# Side-chain swaps in a minibinder against CPPED1

The target was human serine/threonine-protein phosphatase CPPED1.

Target sequence: MSAAEAGGVFHRARGRTLAAFPAEKESEWKGPFYFILGADPQFGLIKAWSTGDCDNGGDEWEQEIRLTEQAVQAINKLNPKPKFFVLCGDLIHAMPGKPWRTEQTEDLKRVLRAVDRAIPLVLVSGNHDIGNTPTAETVEEFCRTWGDDYFSFWVGGVLFLVLNSQFYENPSKCPSLKQAQDQWLDEQLSIARQRHCQHAIVFQHIPLFLESIDEDDDYYFNLSKSTRKKLADKFIHAGVKVVFSGHYHRNAGGTYQNLDMVVSSAIGCQLGRDPHGLRVVVVTAEKIVHRYYSLDELSEKGIEDDLMDLIKKK

Starting binder: SMKVEIEIRADSPETLEEIIEYVKEIAENLGLKVEITREGDTVRVEIKNVYRLLLRMAFSLIIREARRLGAKVEFRIEVDGKTIPATK

Modelled complex:
């Protein structure tokens, strides 16, 4: 770690990899382990939602700061430590070019610097982070700020894939970037099959579906039926067990053949009745078990005994 | 400008009232200009705030809730006076 990085800078994904988890050290099964998933801190949305001005950046995000600080504190208290903390998109509310984006970004960076330095961050791009219709310029801005928009890494023989799902929603202003991700994804899925990895797991902001692969298109929260079926079939063929997403600000999900779609509710603004929370994800040799916790629950009581027993492998 | 018209039909008057209350809540939260009319077993919702970034989110929330409650949903999207083909 350079002297410039000693002050709590992020382990940014670069070169389509994450240096926190060198592949040569992580290629064999070393579980059980667990990680924490959060979604949609989205600094600015609570104010924008309450005032009906959701198209601008939201000029206040103090509640999201307190909620995200509570999340960080809850994570830092966990013992044993999680292998990583993933934020599954919509890091801030203000889209590219909107007011308050810089300030929201700097405040989120400040809050995330308090995460225990032994717990790597994994950052997934959401539609608010790169725009509903991304361009080469908005993707470059995200990558400069947070690290690569798509990449892979290994933890204990498990392959994790982080995708920029906005390329599947609307690639019209960046078709060559979508093509590059498609080619890269096909290569990664081939590696997953060839290496016979213990599990393969996908993170992407936009869910494939919220309840069923066959549900009607909703034009925002799910991917179109043709797109989600193509992706799901590729994932299943490669042995991907689960996709984790945010975006819906509600817990949701379902199963298509051997593939689970898990939609996790928000740290920040809720659009339903779920409490602000985090998802604990436990990876064993045989299965992936997960549970959503409110921030209060996790902070006060920690992880429930049945999950802790899986983590400790008694 | 952009206009979205949603037609929601259900057998139960209670279901239609629940949908109307939900539409009003979404419209209030997002500052949307919404016109709601009811004719028998059908509720028509017209949304006119065409340049709001989260209009797609509002539309999606409404159609998902109506479908969850068992209602049939049809819709039409108009941009600058031209109707854009909707998917069902």
């Amino acid at each position: 770690m350079s002297a410039a990085e000693a002050g709590g800078v992020f382990h940014r994904a670069r070169g389509r990899t994450l240096a926190a988890f060198p592949a040569e050290k992580e290629s064999e099964w070393k579980g059980p382990f667990y990680f924490i998933l959060g979604a949609d801190p989205q600094f600015g949305l609570i104010k924008a939602w309450s005032t009906g001005d959701c198209d601008n950046g939201g000029d206040e995000w103090e509640q999201e700061i307190r909620l995200t600080e509570q999340a960080v504190q809850a994570i830092n208290k966990l013992n044993p430590k999680p292998k990583f903390f993933v934020l599954c998109g919509d890091l801030i509310h203000a889209m590219p070019g909107k007011p308050w984006r810089t300030e929201q970004t700097e405040d989120l960076k400040r809050v995330l610097r308090a995460v225990d330095r032994a717990i790597p961050l994994v950052l997934v791009s959401g539609n608010h982070d790169i725009g509903n219709t991304p361009t080469a310029e908005t993707v470059e801005e995200f990558c400069r700020t947070w690290g690569d928009d798509y990449f892979s890494f290994w933890v204990g023989g498990v392959l994790f894939l982080v995708l920029n799902s906005q390329f599947y929603e609307n690639p019209s202003k960046c078709p060559s970037l979508k093509q590059a991700q498609d080619q890269w994804l096909d290569e990664q899925l081939s590696i997953a099959r060839q290496r016979h990895c213990q599990h393969a797991i996908v993170f992407q902001h936009i869910p494939l579906f919220l309840e069923s692969i066959d549900e009607d298109d909703d034009y925002y929260f799910n991917l179109s039926k043709s797109t989600r079926k193509k992706l799901a079939d590729k994932f299943i063929h490669a042995g991907v067990k689960v996709v984790f997403s945010g975006h819906y600000h509600r817990n949701a999900g379902g199963t298509y053949q051997n593939l689970d779609m898990v939609v996790s509710s928000a740290i920040g603004c809720q659009l339903g009745r779920d409490p602000h929370g985090l998802r604990v994800v436990v990876v064993t040799a045989e299965k992936i078990v997960h549970r959503y916790y409110s921030l209060d629950e996790l902070s006060e009581k920690g992880i429930e005994d049945d999950l802790m027993d899986l983590i400790k492998k008694k | 400008s952009m206009k979205v018209e949603i037609e929601i039909r259900a057998d139960s008057p209670e279901t239609l009232e629940e949908i109307i209350e939900y539409v009003k809540e979404i419209a209030e939260n997002l500052g949307l200009k919404v016109e709601i009319t009811r004719e028998g077993d059908t509720v028509r919702v017209e949304i006119k705030n065409v340049y709001r970034l989260l209009l797609r989110m509002a539309f999606s929330l409404i159609i998902r809730e109506a479908r969850r409650l068992g209602a049939k949903v049809e819709f039409r999207i108009e941009v600058d006076g031209k109707t854009i083909p909707a998917t069902k």

All structures and changes in binding described here were predicted by computer, and none was checked by experiment.

## Trial 1: Leu53Met + Leu61Gln + Thr87Leu

Leu53Met + Leu61Gln + Thr87Leu was predicted to bind far worse than the starting design, which remained the parent. Binder Leu53 had touched target Met95, Leu61 had rested against target Phe221, and Thr87 had hydrogen-bonded to target Tyr219. The variant could not be placed reliably on the target, and no single swap could be blamed.

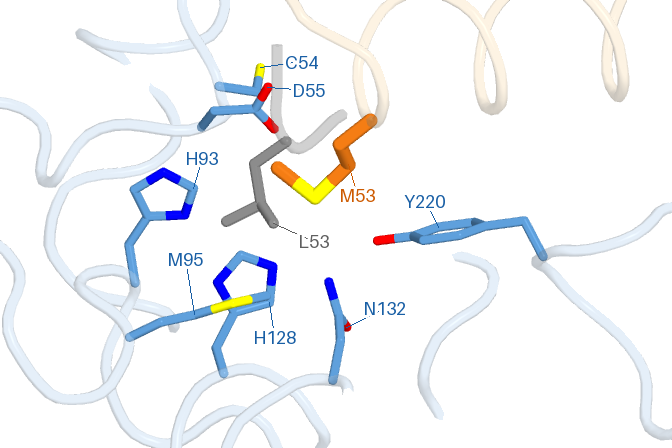
Leu53Met, with the old side chain in gray, the new in orange and target residues, including Met95 and Tyr220, in blue. Only one of the repeated predictions is pictured each time, with dashes for its possible hydrogen bonds; some don't hold up in repeat predictions, and the text doesn't count them.

## Trial 2: Leu53Ser + Arg64Phe + Ala86Phe

Leu53Ser + Arg64Phe + Ala86Phe scored far below the parent and was dropped. Arg64, on the binder's second helix, had formed salt bridges with target Glu215 and Asp218, which phenylalanine cannot make. That loss may have mattered, but the swaps came together and gave no trustworthy complex to inspect.

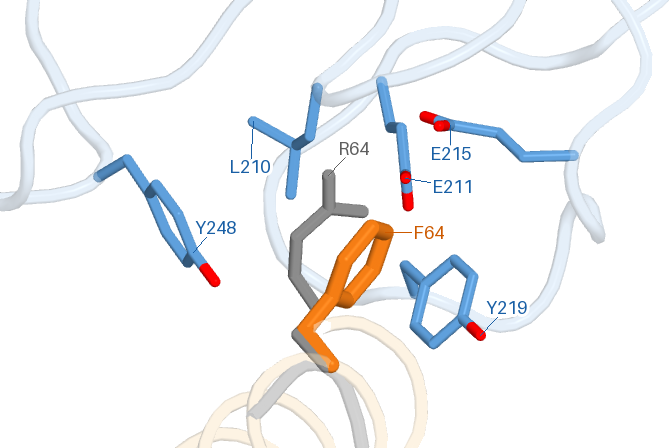
Arg64Phe near target Leu210 and Glu215, with the old binder overlaid on the new pose.

## Trial 3: Asn29Ile + Ala86Trp + Lys88Arg

Asn29Ile + Ala86Trp + Lys88Arg was predicted to improve binding slightly and became the parent. In the binder's tail, Trp86 reached target Tyr219, whereas alanine had made no lasting contact. Lys88 had only grazed that tyrosine, but Arg88 lay against it and target Leu223 and Ser224, paired with target Glu169 and hydrogen-bonded to the target backbone at Asn222.

There were possible costs. Binder Arg56 lost its bonds to Glu169 and the Tyr219 backbone, and position 29 on the first helix lost contact with target Trp49. The contribution of each swap was not isolated.

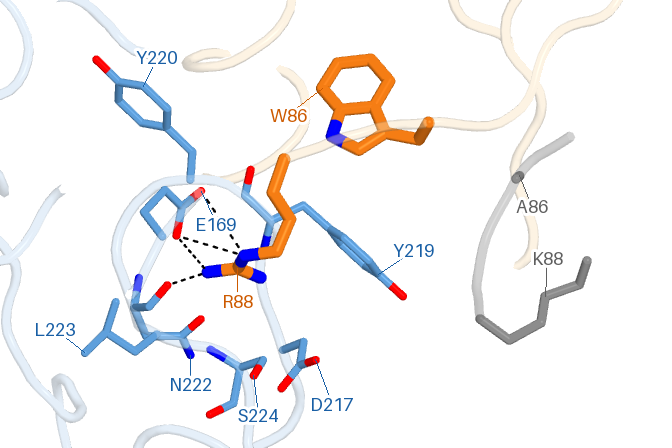
Lys88Arg and Ala86Trp near target Glu169, Tyr219 and Asn222, with the old binder overlaid on the new pose.

## Trial 4: Ile29Asn + Leu61Asn

Ile29Asn + Leu61Asn was computed to be highly unfavorable, so the parent stayed. No dependable binding geometry emerged. Since Asn29 merely restored the starting residue, suspicion fell on binder position 61, where a polar amide replaced the leucine that had met target Phe221.

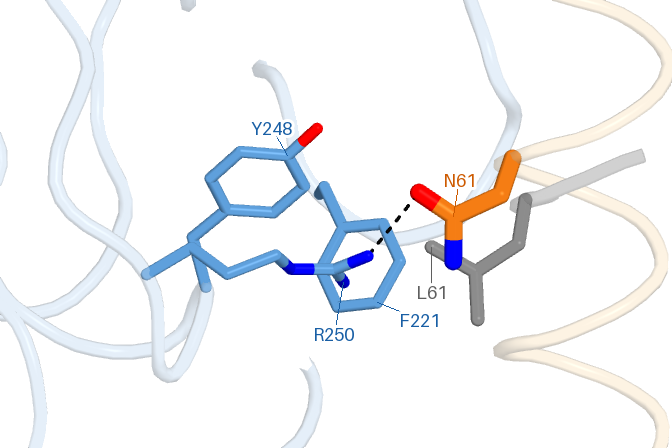
Leu61Asn beside target Phe221, Tyr248 and Arg250.

## Trial 5: Ile29Asn + Leu61Glu

Ile29Asn + Leu61Glu was predicted to impair binding severely and was discarded. Again the binder's placement was uncertain. Glutamine, asparagine and glutamate at position 61 had all accompanied large losses, suggesting that target Phe221 needs a hydrophobic partner, although none of these swaps was tested alone.

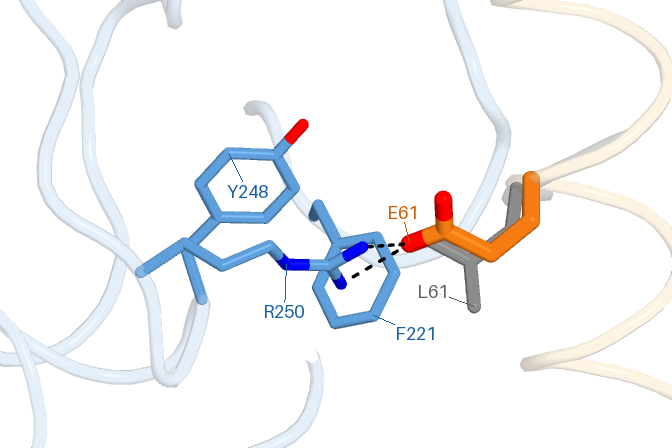
Leu61Glu beside target Phe221, Tyr248 and Arg250.

## Trial 6: Tyr22Asn

Tyr22Asn was predicted to be neutral and was not kept. Tyr22, on the binder's first helix, had only brushed target Arg250, and asparagine made no consistent contact. Some contacts shifted elsewhere, but the ring apparently contributed little.

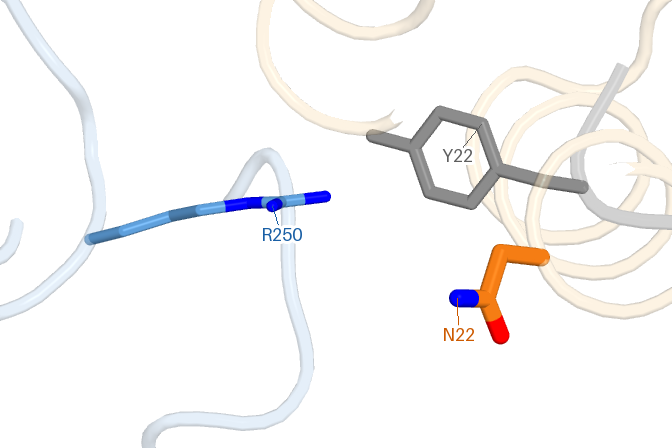
Tyr22Asn near target Arg250.

## Trial 7: Leu53Asp

With Leu53Asp, the design was predicted to bind far better, and it became the parent. The leucine, near the start of the second helix, had leaned on target Cys54 and Tyr220. Aspartate stayed against Tyr220 and formed hydrogen bonds to both it and target Asn132, polar groups that a leucine side chain cannot satisfy.

Elsewhere, binder Gly31 gained a backbone hydrogen bond with target Trp49, and binder Leu61 reached target Leu271. The benefit may therefore have extended beyond the swapped residue.

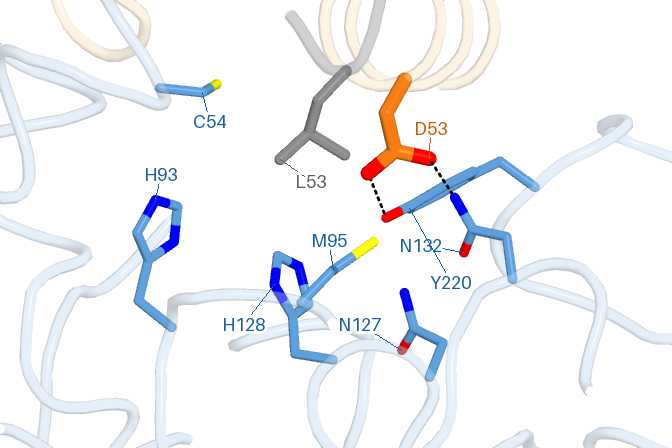
Leu53Asp among target Cys54, Asn132 and Tyr220.

## Trial 8: Tyr51Glu

Tyr51Glu scored about level with the parent, which was retained. Tyr51, in a binder loop, had lain along target Asp53, Cys54 and Asp55, hydrogen-bonding to the first. Glutamate bonded to the backbone of Cys54 and Asp55 but brought negative charge close to both target aspartates. These effects may have cancelled.

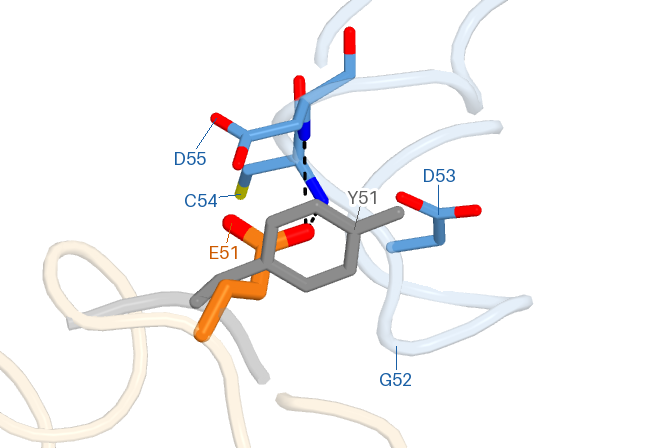
Tyr51Glu beside target Asp53, Cys54 and Asp55.

## Trial 9: Asp53Tyr

The binder swap Asp53Tyr was computed to make little difference, and aspartate stayed. Tyrosine rested against target Asn132 and Tyr220 without the aspartate's hydrogen bonds. Negative charge thus seemed unnecessary here. Engaging Asn132 as well as Tyr220, by bonding or by packing, may be what set both residues apart from leucine.

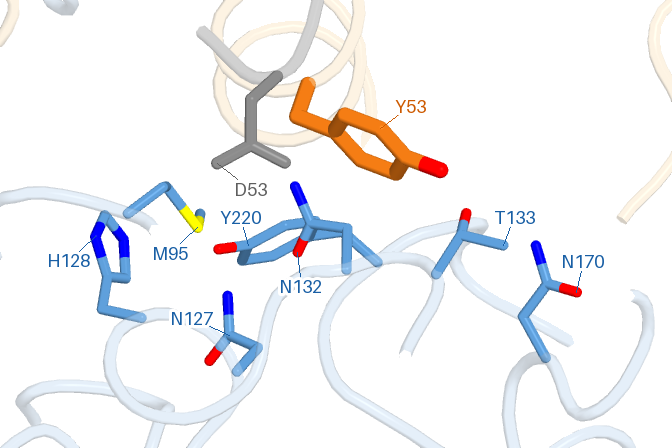
Binder Asp53Tyr near target Asn132 and Tyr220.

## Trial 10: Tyr51Arg

Tyr51Arg was predicted to be deleterious and was rejected. Arginine formed a salt bridge with target Asp55, but it gave up the tyrosine's contacts with target Asp53 and Cys54 and approached the positive target Lys98. The new charge pair apparently did not cover those costs.

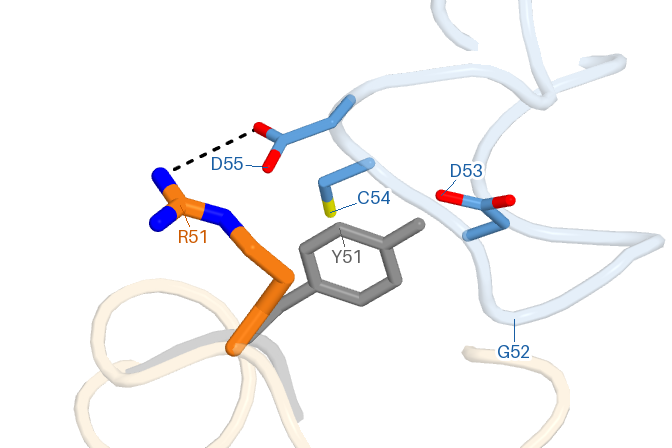
Tyr51Arg beside target Asp53, Cys54 and Asp55.

## Trial 11: Tyr51Asp

Tyr51Asp scored slightly above the parent and replaced it. Aspartate kept the tyrosine's contact with target Cys54 and added a hydrogen bond to its backbone, despite sitting near the like charges of target Asp53 and Asp55. Tyrosine, glutamate and aspartate all touched Cys54 while arginine did not, so that contact may matter more than charge. The contacts did not clearly explain aspartate's small edge over glutamate.

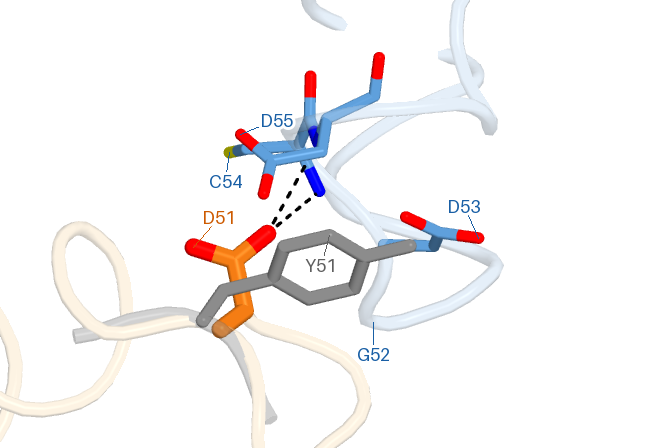
Tyr51Asp beside target Asp53, Cys54 and Asp55.

## Trial 12: Ile63Asn

Ile63Asn left predicted binding essentially unchanged and was not carried forward. Ile63, on the second helix, had contacted target Asp218 and Tyr219, whereas asparagine only skimmed Tyr219. Binder Ser60 also lost contacts with Asp218. Gains along the first helix, including a salt bridge from binder Glu25 to target Arg273, may have compensated.

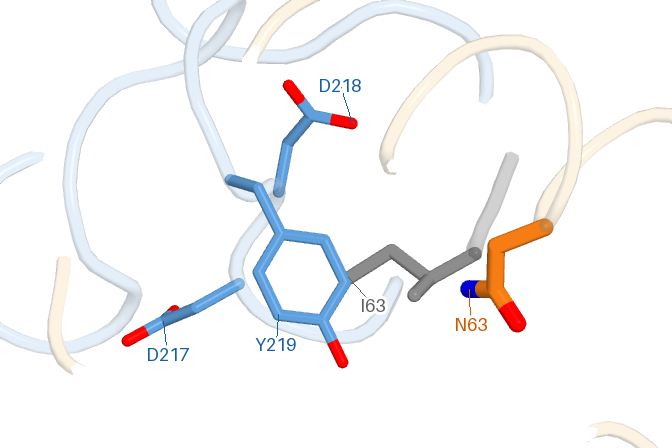
Ile63Asn near target Asp217, Asp218 and Tyr219.

## Trial 13: Arg64His + Arg88Tyr

Arg64His + Arg88Tyr was predicted to bind worse, leaving the parent in place. Binder His64 still touched target Leu210 and hydrogen-bonded to target Asp218, but the salt bridges to Asp218 and target Glu215 disappeared. Binder Tyr88 turned to target Asn132, abandoning the arginine's contacts, including the bridge to target Glu169. Removing positive charge from these acidic patches was a plausible cause, though each swap's share was unknown.

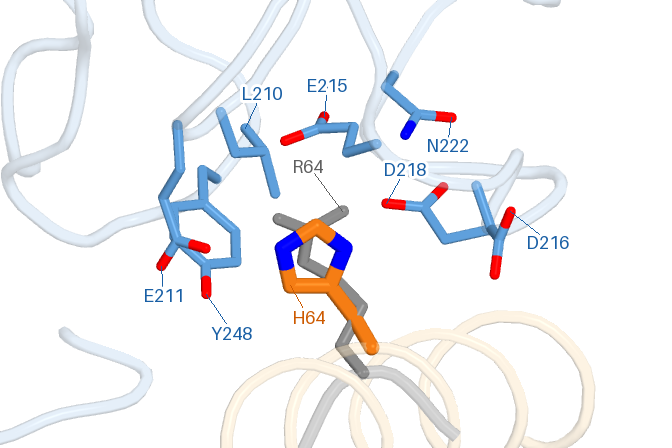
Arg64His near target Leu210, Glu215 and Asp218.

## Trial 14: Tyr22Trp

Tyr22Trp was predicted to be neutral, and the parent stood. The larger ring made only glancing contact with target Arg250, as tyrosine had, and with target Leu271. Since shrinking it had also changed little, this binder side chain appeared peripheral.

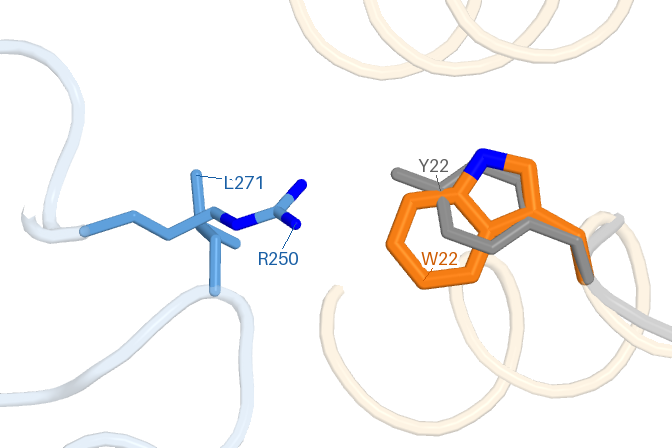
Tyr22Trp near target Arg250 and Leu271.

## The best design: Asn29Ile + Tyr51Asp + Leu53Asp + Ala86Trp + Lys88Arg

The design from trial 11 ranked highest, carrying the swaps from trials 3, 7 and 11. It was predicted to bind far better than the start, with a confidently modelled interface.

Final binder: SMKVEIEIRADSPETLEEIIEYVKEIAEILGLKVEITREGDTVRVEIKNVDRDLLRMAFSLIIREARRLGAKVEFRIEVDGKTIPWTR

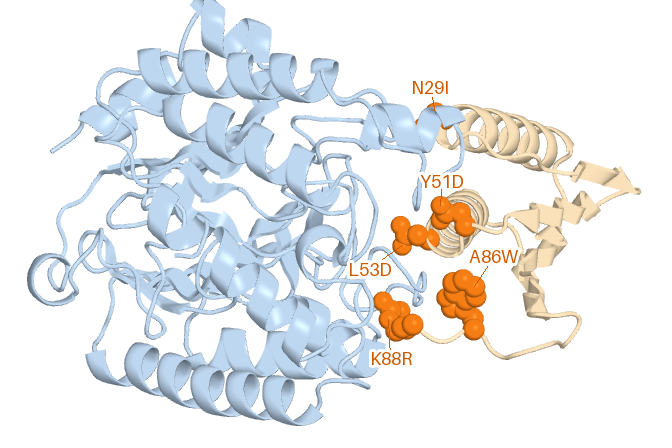
The final complex, with the target in pale blue, the binder in pale orange and side chains that differ from the start as orange spheres.

## What CPPED1 wants from a binder

The predictions favored an interface built on the binder's second helix, with hydrophobic side chains at its center. Met57 lay against target Trp49, Tyr220 and Phe221, and Leu61 against target Phe221 and Leu271. Binder Ile29 and Leu30 also covered Trp49, while Phe59, Phe75 and Trp86 gathered around target Tyr219, though none of these was tested alone.

The clearest preference was at binder position 53, for a side chain that engaged both target Asn132 and Tyr220, as aspartate and tyrosine did. Position 51 slightly favored aspartate, bonded to the backbone of target Cys54. Arginines were favored as a pair at binder positions 64 and 88, the first facing target Glu215 and Asp218 and the second target Glu169. Binder positions 22 and 63 tolerated the swaps tried.

The predictions argued against arginine at binder position 51, against removing the arginines at 64 and 88 together and, judging from combined swaps, against polar or charged residues at 61.